# Refining a Helical Minibinder Against a Bacterial N-Terminal Domain-Containing Protein

The target is an N-terminal domain-containing protein from Candidatus Falkowbacteria.

Target sequence: MTISVKSNWTGSKNTSELVRKQIAERWGEDEAKRYNPFENCLTFKQWLKNGCVVRKDEKAIRSFIVIEKKDKKTGAVIEKRLKTIYLFYEKQVESRA

Starting binder, the first baseline: GNEEEEYYEEEYEETKKYGTKKDIELHKATEKAQRELYKAKSEKEIKKLVKKHLKKMKKKYSGSYVEFFKLFLKNLFKLVKEQLKKRNQ

Structure prediction before any mutation:
Amino acid sequence: MTISVKSNWTGSKNTSELVRKQIAERWGEDEAKRYNPFENCLTFKQWLKNGCVVRKDEKAIRSFIVIEKKDKKTGAVIEKRLKTIYLFYEKQVESRA
Amino acid sequence: GNEEEEYYEEEYEETKKYGTKKDIELHKATEKAQRELYKAKSEKEIKKLVKKHLKKMKKKYSGSYVEFFKLFLKNLFKLVKEQLKKRNQ
Repeated sequence: MTISVKSNWTGSKNTSELVRKQIAERWGEDEAKRYNPFENCLTFKQWLKNGCVVRKDEKAIRSFIVIEKKDKKTGAVIEKRLKTIYLFYEKQVESRA
Repeated sequence: GNEEEEYYEEEYEETKKYGTKKDIELHKATEKAQRELYKAKSEKEIKKLVKKHLKKMKKKYSGSYVEFFKLFLKNLFKLVKEQLKKRNQ
């Protein structure tokens, strides 16, 4: 079953090759060609929203995003930080149904 | 909440469960680098810290861990430099 989740996050392009390389290390270059940052390597929560769970004993793939803090009055960005996030490739998950 | 909300609340703990010891060490290194770089008072100091942290990582690790840390520091440098300019105005 193919599951699709779209992301508008510009940092995903910035870190996409980093994630692809981790997939290649674990499952080989041919498998890494199938990597799609919007579809098949998602956070735990994103997999859950799509009806999937991460199998027991699976190890995450590491990436990061930019987090913005905004002034509640003006909406202006006050501060930016990097936050490490954990992803799981489609070979690490199962459908809950 | 519903079942999906319950899983969201537990996501961080399960992600920690799925990380290796090296992943935990890498997390600590990124946190330390971020704290130190945001305390820097000049661009020269930021560059010095980036080199220091990268050198330490390269001594212990290789492959995707070093590549991750390099990209992390590159992006962090840009953010810290931007913040430093705002404080100096």

Both the structures and the binding outcomes below were computed from modeled complexes of target and binder, not measured.

## Helix 4 and the tip of helix 1

The first mutant combined E14L + F68Q + L79N in the binder, and was expected to have much lower affinity for the target. The baseline stayed as it was. On helix 4, the binder's F68 had rested against the target's L18, R62, S63 and F64; Q68 kept only L18 and added a hydrogen bond to R62. L79N, further along that helix, kept K80 but lost R81 and L82. On helix 1, L14 gained the target's F44. Putting polar side chains where hydrophobic ones had been probably hurt, though the three substitutions cannot be separated.

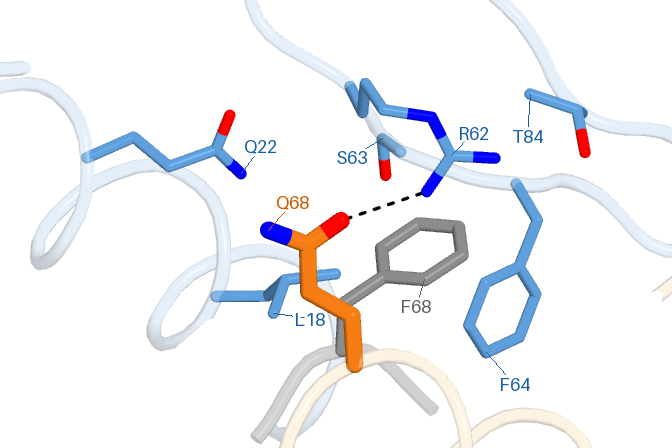
F68Q in the binder, with the old side chain in gray, the new one in orange and the target's L18, R62, S63 and F64 among the residues in blue. Dashes in these pictures mark polar contacts in a single prediction; only those that persist from model to model count as bonds in the text.

The next mutant carried E4Y alone, near the start of the binder's helix 1. With it, recognition of the target was predicted to continue unaltered, so the baseline was kept. E4 had made no lasting contact, whereas Y4 lay against the target's I3, I67, K69, E79 and R81. Why so much new contact brought no predicted gain is not clear from the model.

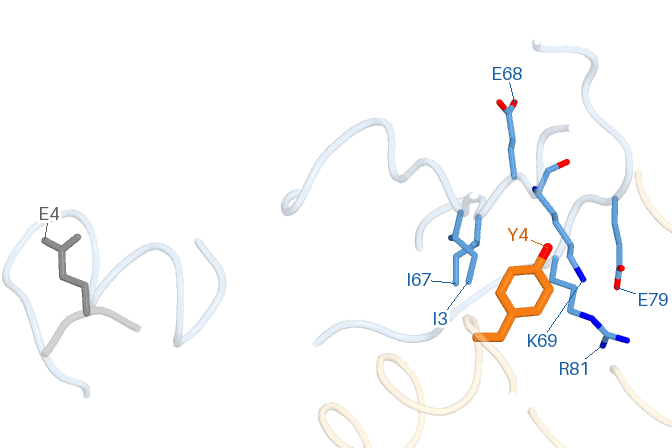
E4Y in the binder, with the old binder laid onto the new pose, near the target's I3, I67, K69, E79 and R81.

## The first loop and the middle of helix 4

Y18F + H27F + F72I came next. Relative to the baseline, these substitutions made the binder a poorer predicted binder of the target, and they were not carried forward. Y18, in the loop after helix 1, touched the target's F44 and F88; F18 kept both, added Y86, and preserved the backbone hydrogen bond to A60. H27, on helix 2, lost its slight contact with T84 and Y86. On helix 4, I72 still met F64 and L82, but without an aromatic ring, which may have cost something. No single substitution can be blamed.

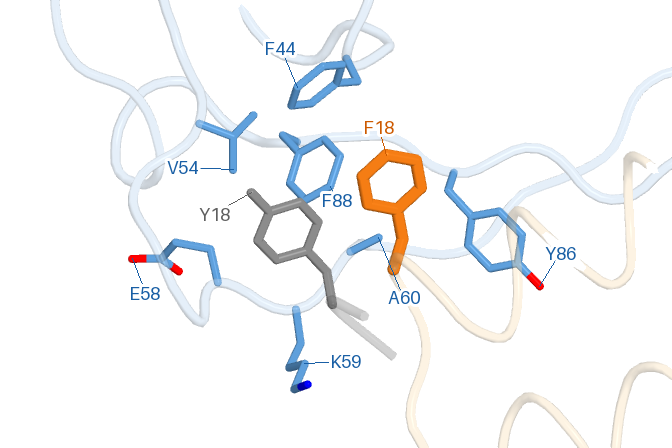
Y18F in the binder, beside the target's F44, A60, Y86 and F88.

The mutant E11Q + N75M + E82W performed on par with the baseline against the target, as far as the predictions go, and the baseline was retained. Q11, on helix 1, only grazed the target's T84 and I85. On helix 4, M75 gave up N75's hydrogen bond to the target's N14 but stayed against F64 and L82. Near the end of that helix, W82 replaced E82's salt bridge to K80 with contacts to V77, E79 and K80. These gains and losses may simply have offset one another.

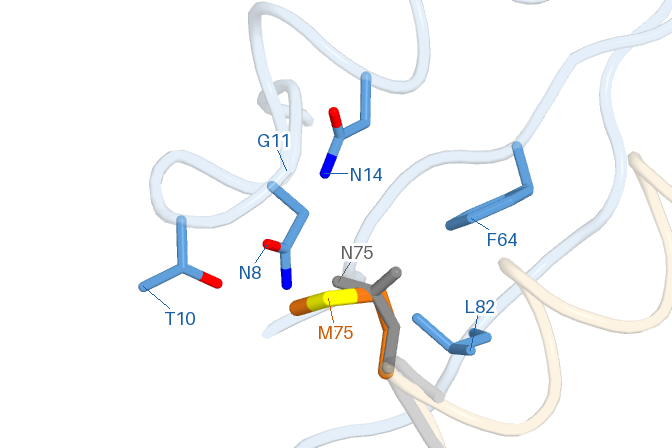
N75M in the binder, near the target's N14, F64 and L82.

Y8F + E11D + F68A was the next combination, and it was expected to lower affinity for the target. The baseline did not change. Neither helix 1 position, 8 or 11, had a lasting target contact before or after. F68, by contrast, lost nearly everything: A68 only brushed the target's L18, leaving R62, S63 and F64. The binder's L71 also moved off T15, and N75 lost its bond to N14. Lost bulk at position 68 is a likely reason, though not an isolated one.

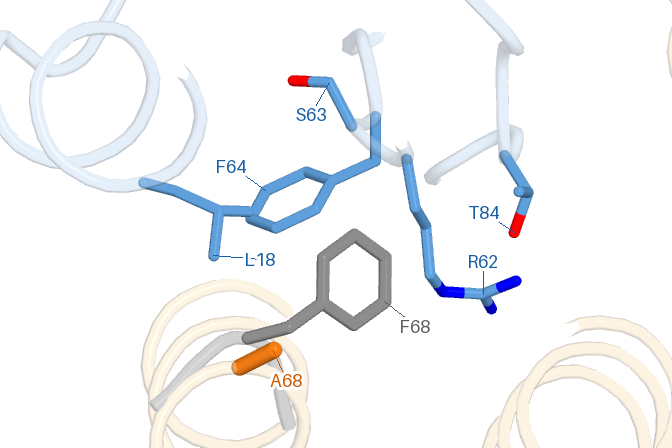
F68A in the binder, facing the target's L18, R62, S63 and F64.

With Y7L + F72V + K86W in place, recognition of the target was predicted to deteriorate, so the baseline stood. Position 7, on helix 1, touched nothing lasting in either form. On helix 4, V72 still reached the target's F64 and L82, while W86 lost K86's faint contact with V77. A new salt bridge between the binder's E67 and the target's K21 did not rescue the mutant. Valine is smaller than phenylalanine and has no ring, so a thinner contact at 72 may have contributed.

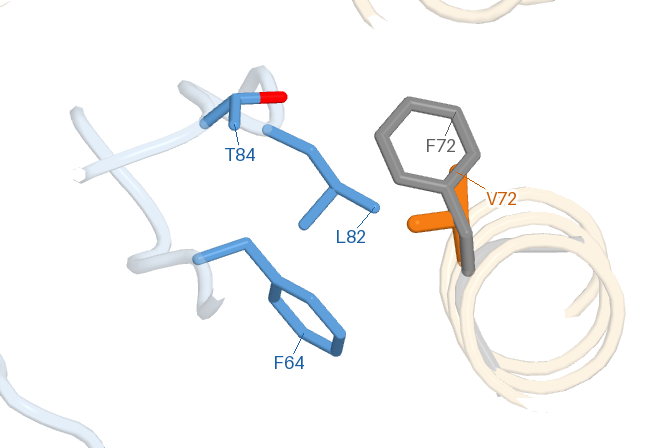
F72V in the binder, against the target's F64 and L82.

## Helices 2 and 4 around the target's L82

L26I + Q34V + L76I made the binder a poorer predicted binder than the baseline, which was kept. On helix 2, the side chain of Q34 had bonded to the backbone of the target's L82; V34 made no lasting contact. I26 lost a light touch on R62, while I76, on helix 4, settled more firmly against L82. Valine's side chain cannot form hydrogen bonds, so the loss at 34 is a plausible cause, although the other two substitutions came with it.

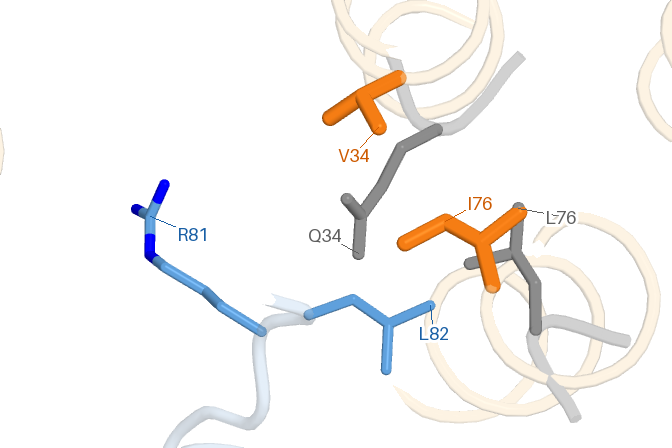
Q34V and L76I in the binder, on either side of the target's L82, with R81 also drawn.

N75Q was tried alone on helix 4. The mutant was predicted to perform on par with the baseline, and was not carried forward. The hydrogen bond to the target's N14 disappeared, but Q75 kept F64 and L82 and added V66. Since this was the only substitution, it suggests that the bond to N14 mattered little, in keeping with the earlier N75M mutant.

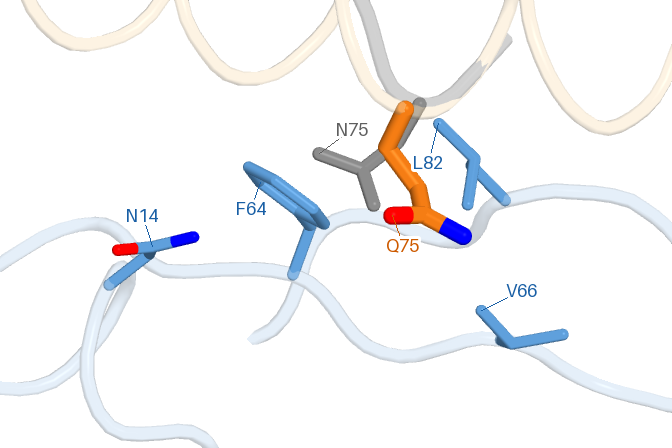
N75Q in the binder, near the target's N14, F64, V66 and L82.

## Around the target's R62 and R81

D23G + I24V + E67K was expected to leave affinity for the target intact, and the baseline remained. On helix 2, D23 had formed a salt bridge with the target's R62; G23, with no side chain to offer, only brushed it. Position 24 touched nothing lasting in either form. On helix 4, K67 lost E67's slight contact with L18 and K21. The salt bridge to R62 may therefore have been worth little in this pose, unless another change made up for it.

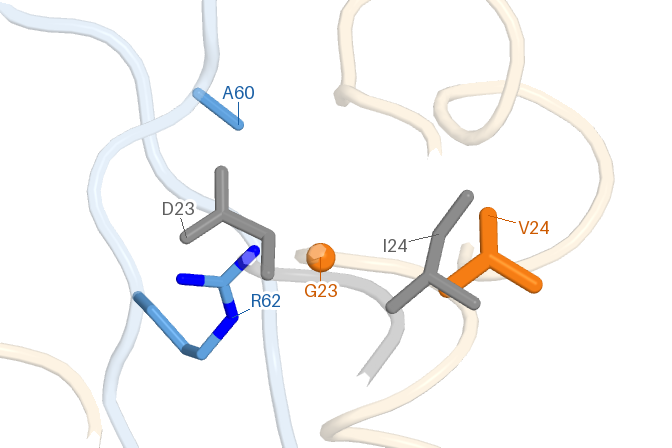
D23G and I24V in the binder, near the target's A60 and R62.

Y8Q was a single substitution on helix 1, and with it recognition of the target was predicted to continue unaltered. The baseline was kept. Y8 had no lasting contact to lose, and Q8 merely grazed the target's R81. Elsewhere, the binder's E82 lost its salt bridge with K80. A position that contributes little in a given pose can often be changed at little cost, which fits this result.

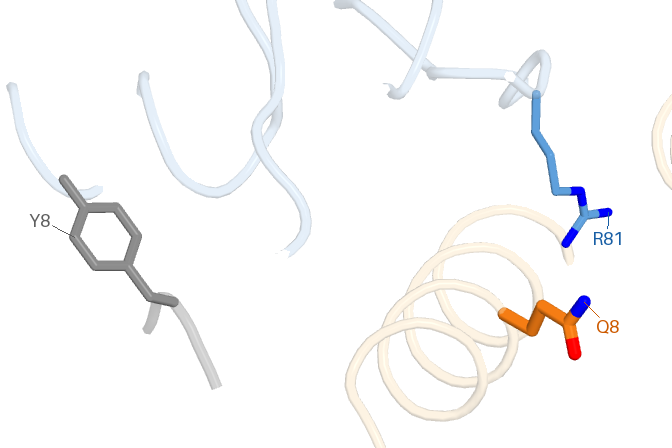
Y8Q in the binder, with the old binder laid onto the new pose, near the target's R81.

Y8E + T15W + F68I followed. Relative to the baseline, the mutant was a poorer predicted binder of the target, and it was set aside. On helix 1, E8 came only lightly near the target's K83, and W15 stayed against Y86 as T15 had. On helix 4, I68 held L18 and R62 but lost S63 and F64. Isoleucine is hydrophobic but not aromatic, so the missing ring at 68 may have mattered; the combination leaves that open.

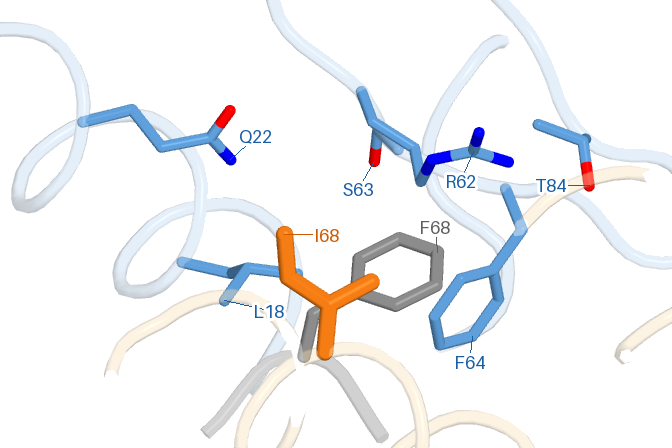
F68I in the binder, facing the target's L18, R62, S63 and F64.

D23E, alone on helix 2, was predicted to perform better against the target than the baseline, and so became the new baseline. E23 kept both the contact and the salt bridge with the target's R62, so the local chemistry hardly changed. The pose shifted, however. On helix 1, E4 reached I67, E5 formed a salt bridge with R81, and Y7 met K45, while S64 on helix 4 lost its hydrogen bonds to E25. The improvement probably came from this fuller use of helix 1 rather than from R62 itself.

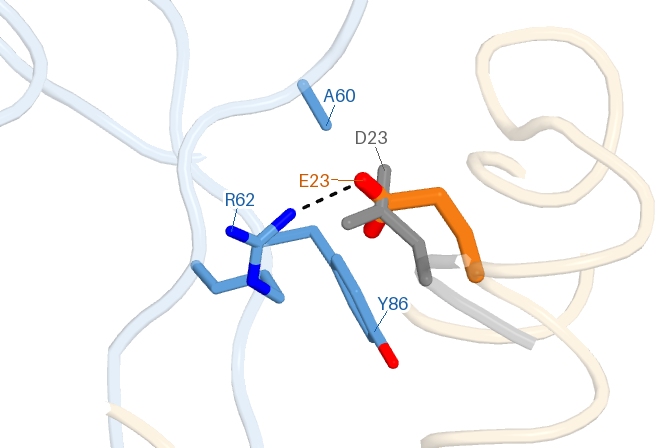
D23E in the binder, near the target's A60, R62 and Y86.

## The flanks of helices 1 and 2

E9Y + E11R + L26V, made on the new baseline, was expected to lower affinity for the target, and was not adopted. In this baseline, helix 1 placed E9 in a salt bridge with the target's K83, while the side chain of E11 bonded to the backbone of F44 and K45. Y9 and R11 lost all of this, and V26 on helix 2 lost a faint touch on R62. Removing two negative charges, and adding a positive one, beside a lysine-rich surface is a likely reason, though the substitutions were not tested apart.

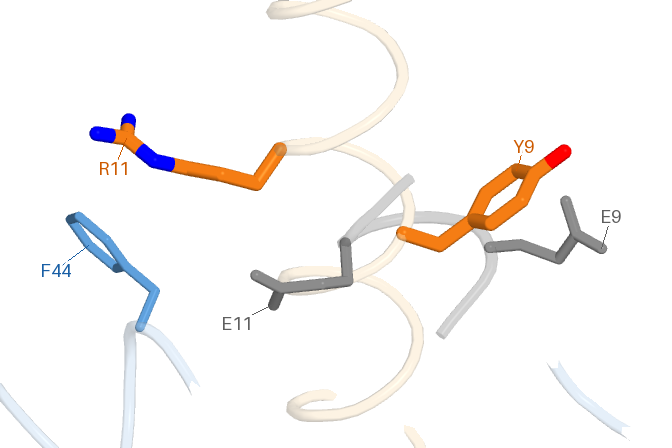
E9Y and E11R in the binder, with the old binder laid onto the new pose, near the target's F44.

With Y38Q, a single substitution on helix 2, recognition of the target was predicted to deteriorate, and the baseline held. The contact at position 38 does not explain this, because Q38, like Y38, bonded through its side chain to the backbone of the target's K80. The pose did shift, and helix 1 lost E4's contact with I67, E5's salt bridge with R81 and E9's packing against K83. Those distant losses are the better clue.

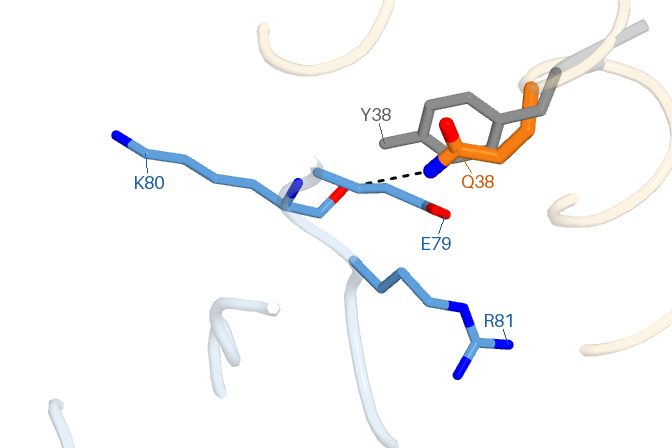
Y38Q in the binder, near the target's E79, K80 and R81.

## Where helices 1 and 4 and the loop meet the target

E4Y + G19M + S64I made the binder a better predicted binder of the target than the baseline, and the mutant became the new baseline. On helix 1, Y4 met the target's I3 where E4 had met I67. In the loop, M19 covered Y86, which G19 had not touched. On helix 4, I64 exchanged S64's hydrogen bond to R62 for contact with L18 and Q22. E23 lost its salt bridge with R62 but bonded to it through its backbone. Added hydrophobic contact is a reasonable explanation, but the credit is shared; E4Y alone had changed nothing on the first baseline.

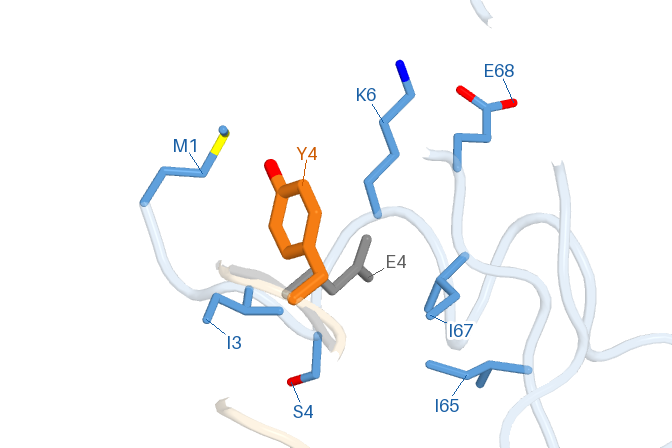
E4Y in the binder, near the target's I3, I65 and I67.

The mutant E14W + F68L + L76D was predicted to perform worse than the baseline against the target, which therefore stayed. On helix 1, W14 kept E14's contact with the target's F44. On helix 4, L68 held L18 and gained Q22 but lost R62, S63, F64 and T84, while D76 put a charged group against the hydrophobic L82. Losing the ring at 68 and adding a charge at 76 are both plausible causes.

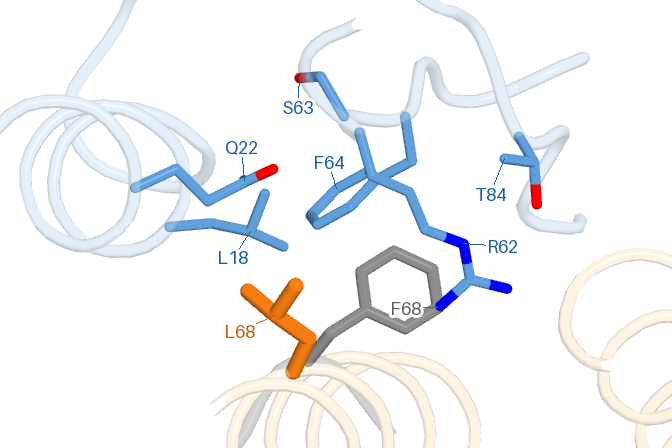
F68L in the binder, facing the target's L18, R62, S63, F64 and T84.

## The final design

The overall best was the E4Y + G19M + S64I mutant, which also carried D23E. It was predicted to bind far better than the starting design.

Final binder: GNEYEEYYEEEYEETKKYMTKKEIELHKATEKAQRELYKAKSEKEIKKLVKKHLKKMKKKYSGIYVEFFKLFLKNLFKLVKEQLKKRNQ

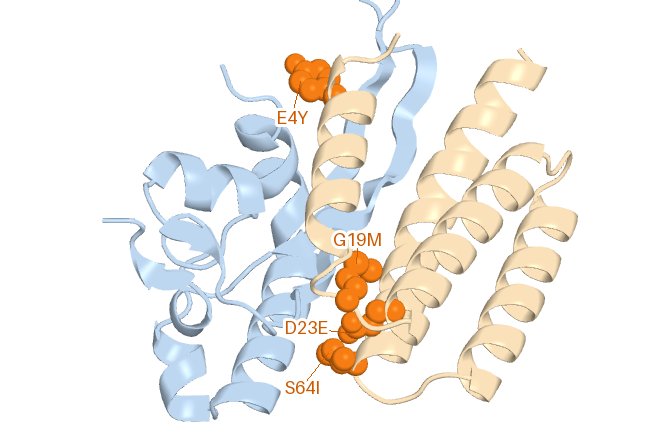
The whole final complex, with the target in pale blue, the binder in pale orange and the side chains changed from the start (Y4, M19, E23 and I64) as orange spheres.

## What this target wants from a binder

The predictions favor a large aromatic side chain at binder position 68, against the target's L18, R62, S63 and F64. Glutamine, alanine, isoleucine and leucine all appeared there in poorer mutants, though always with other substitutions. Position 72, facing F64 and L82, probably also favors phenylalanine, on thinner evidence. Position 75 is tolerant: its hydrogen bond to N14 seems dispensable.

Helix 1 is best kept acidic where it passes the target's K45 and K83, with glutamates at 9, 10 and 11; tyrosine at 9 and arginine at 11 came with a predicted loss. On helix 2, glutamate at 23 was favored over aspartate, probably through the pose rather than the salt bridge to R62. Tyrosine at 38 is worth keeping, and glutamine at 34 probably is too.

Hydrophobic side chains at 4, 19 and 64 were favored as a set, reaching I3, Y86 and L18; their separate shares are unknown. The main things to avoid are trimming or polarizing the hydrophobic face of helix 4, and substitutions that pull helix 1 away from the target.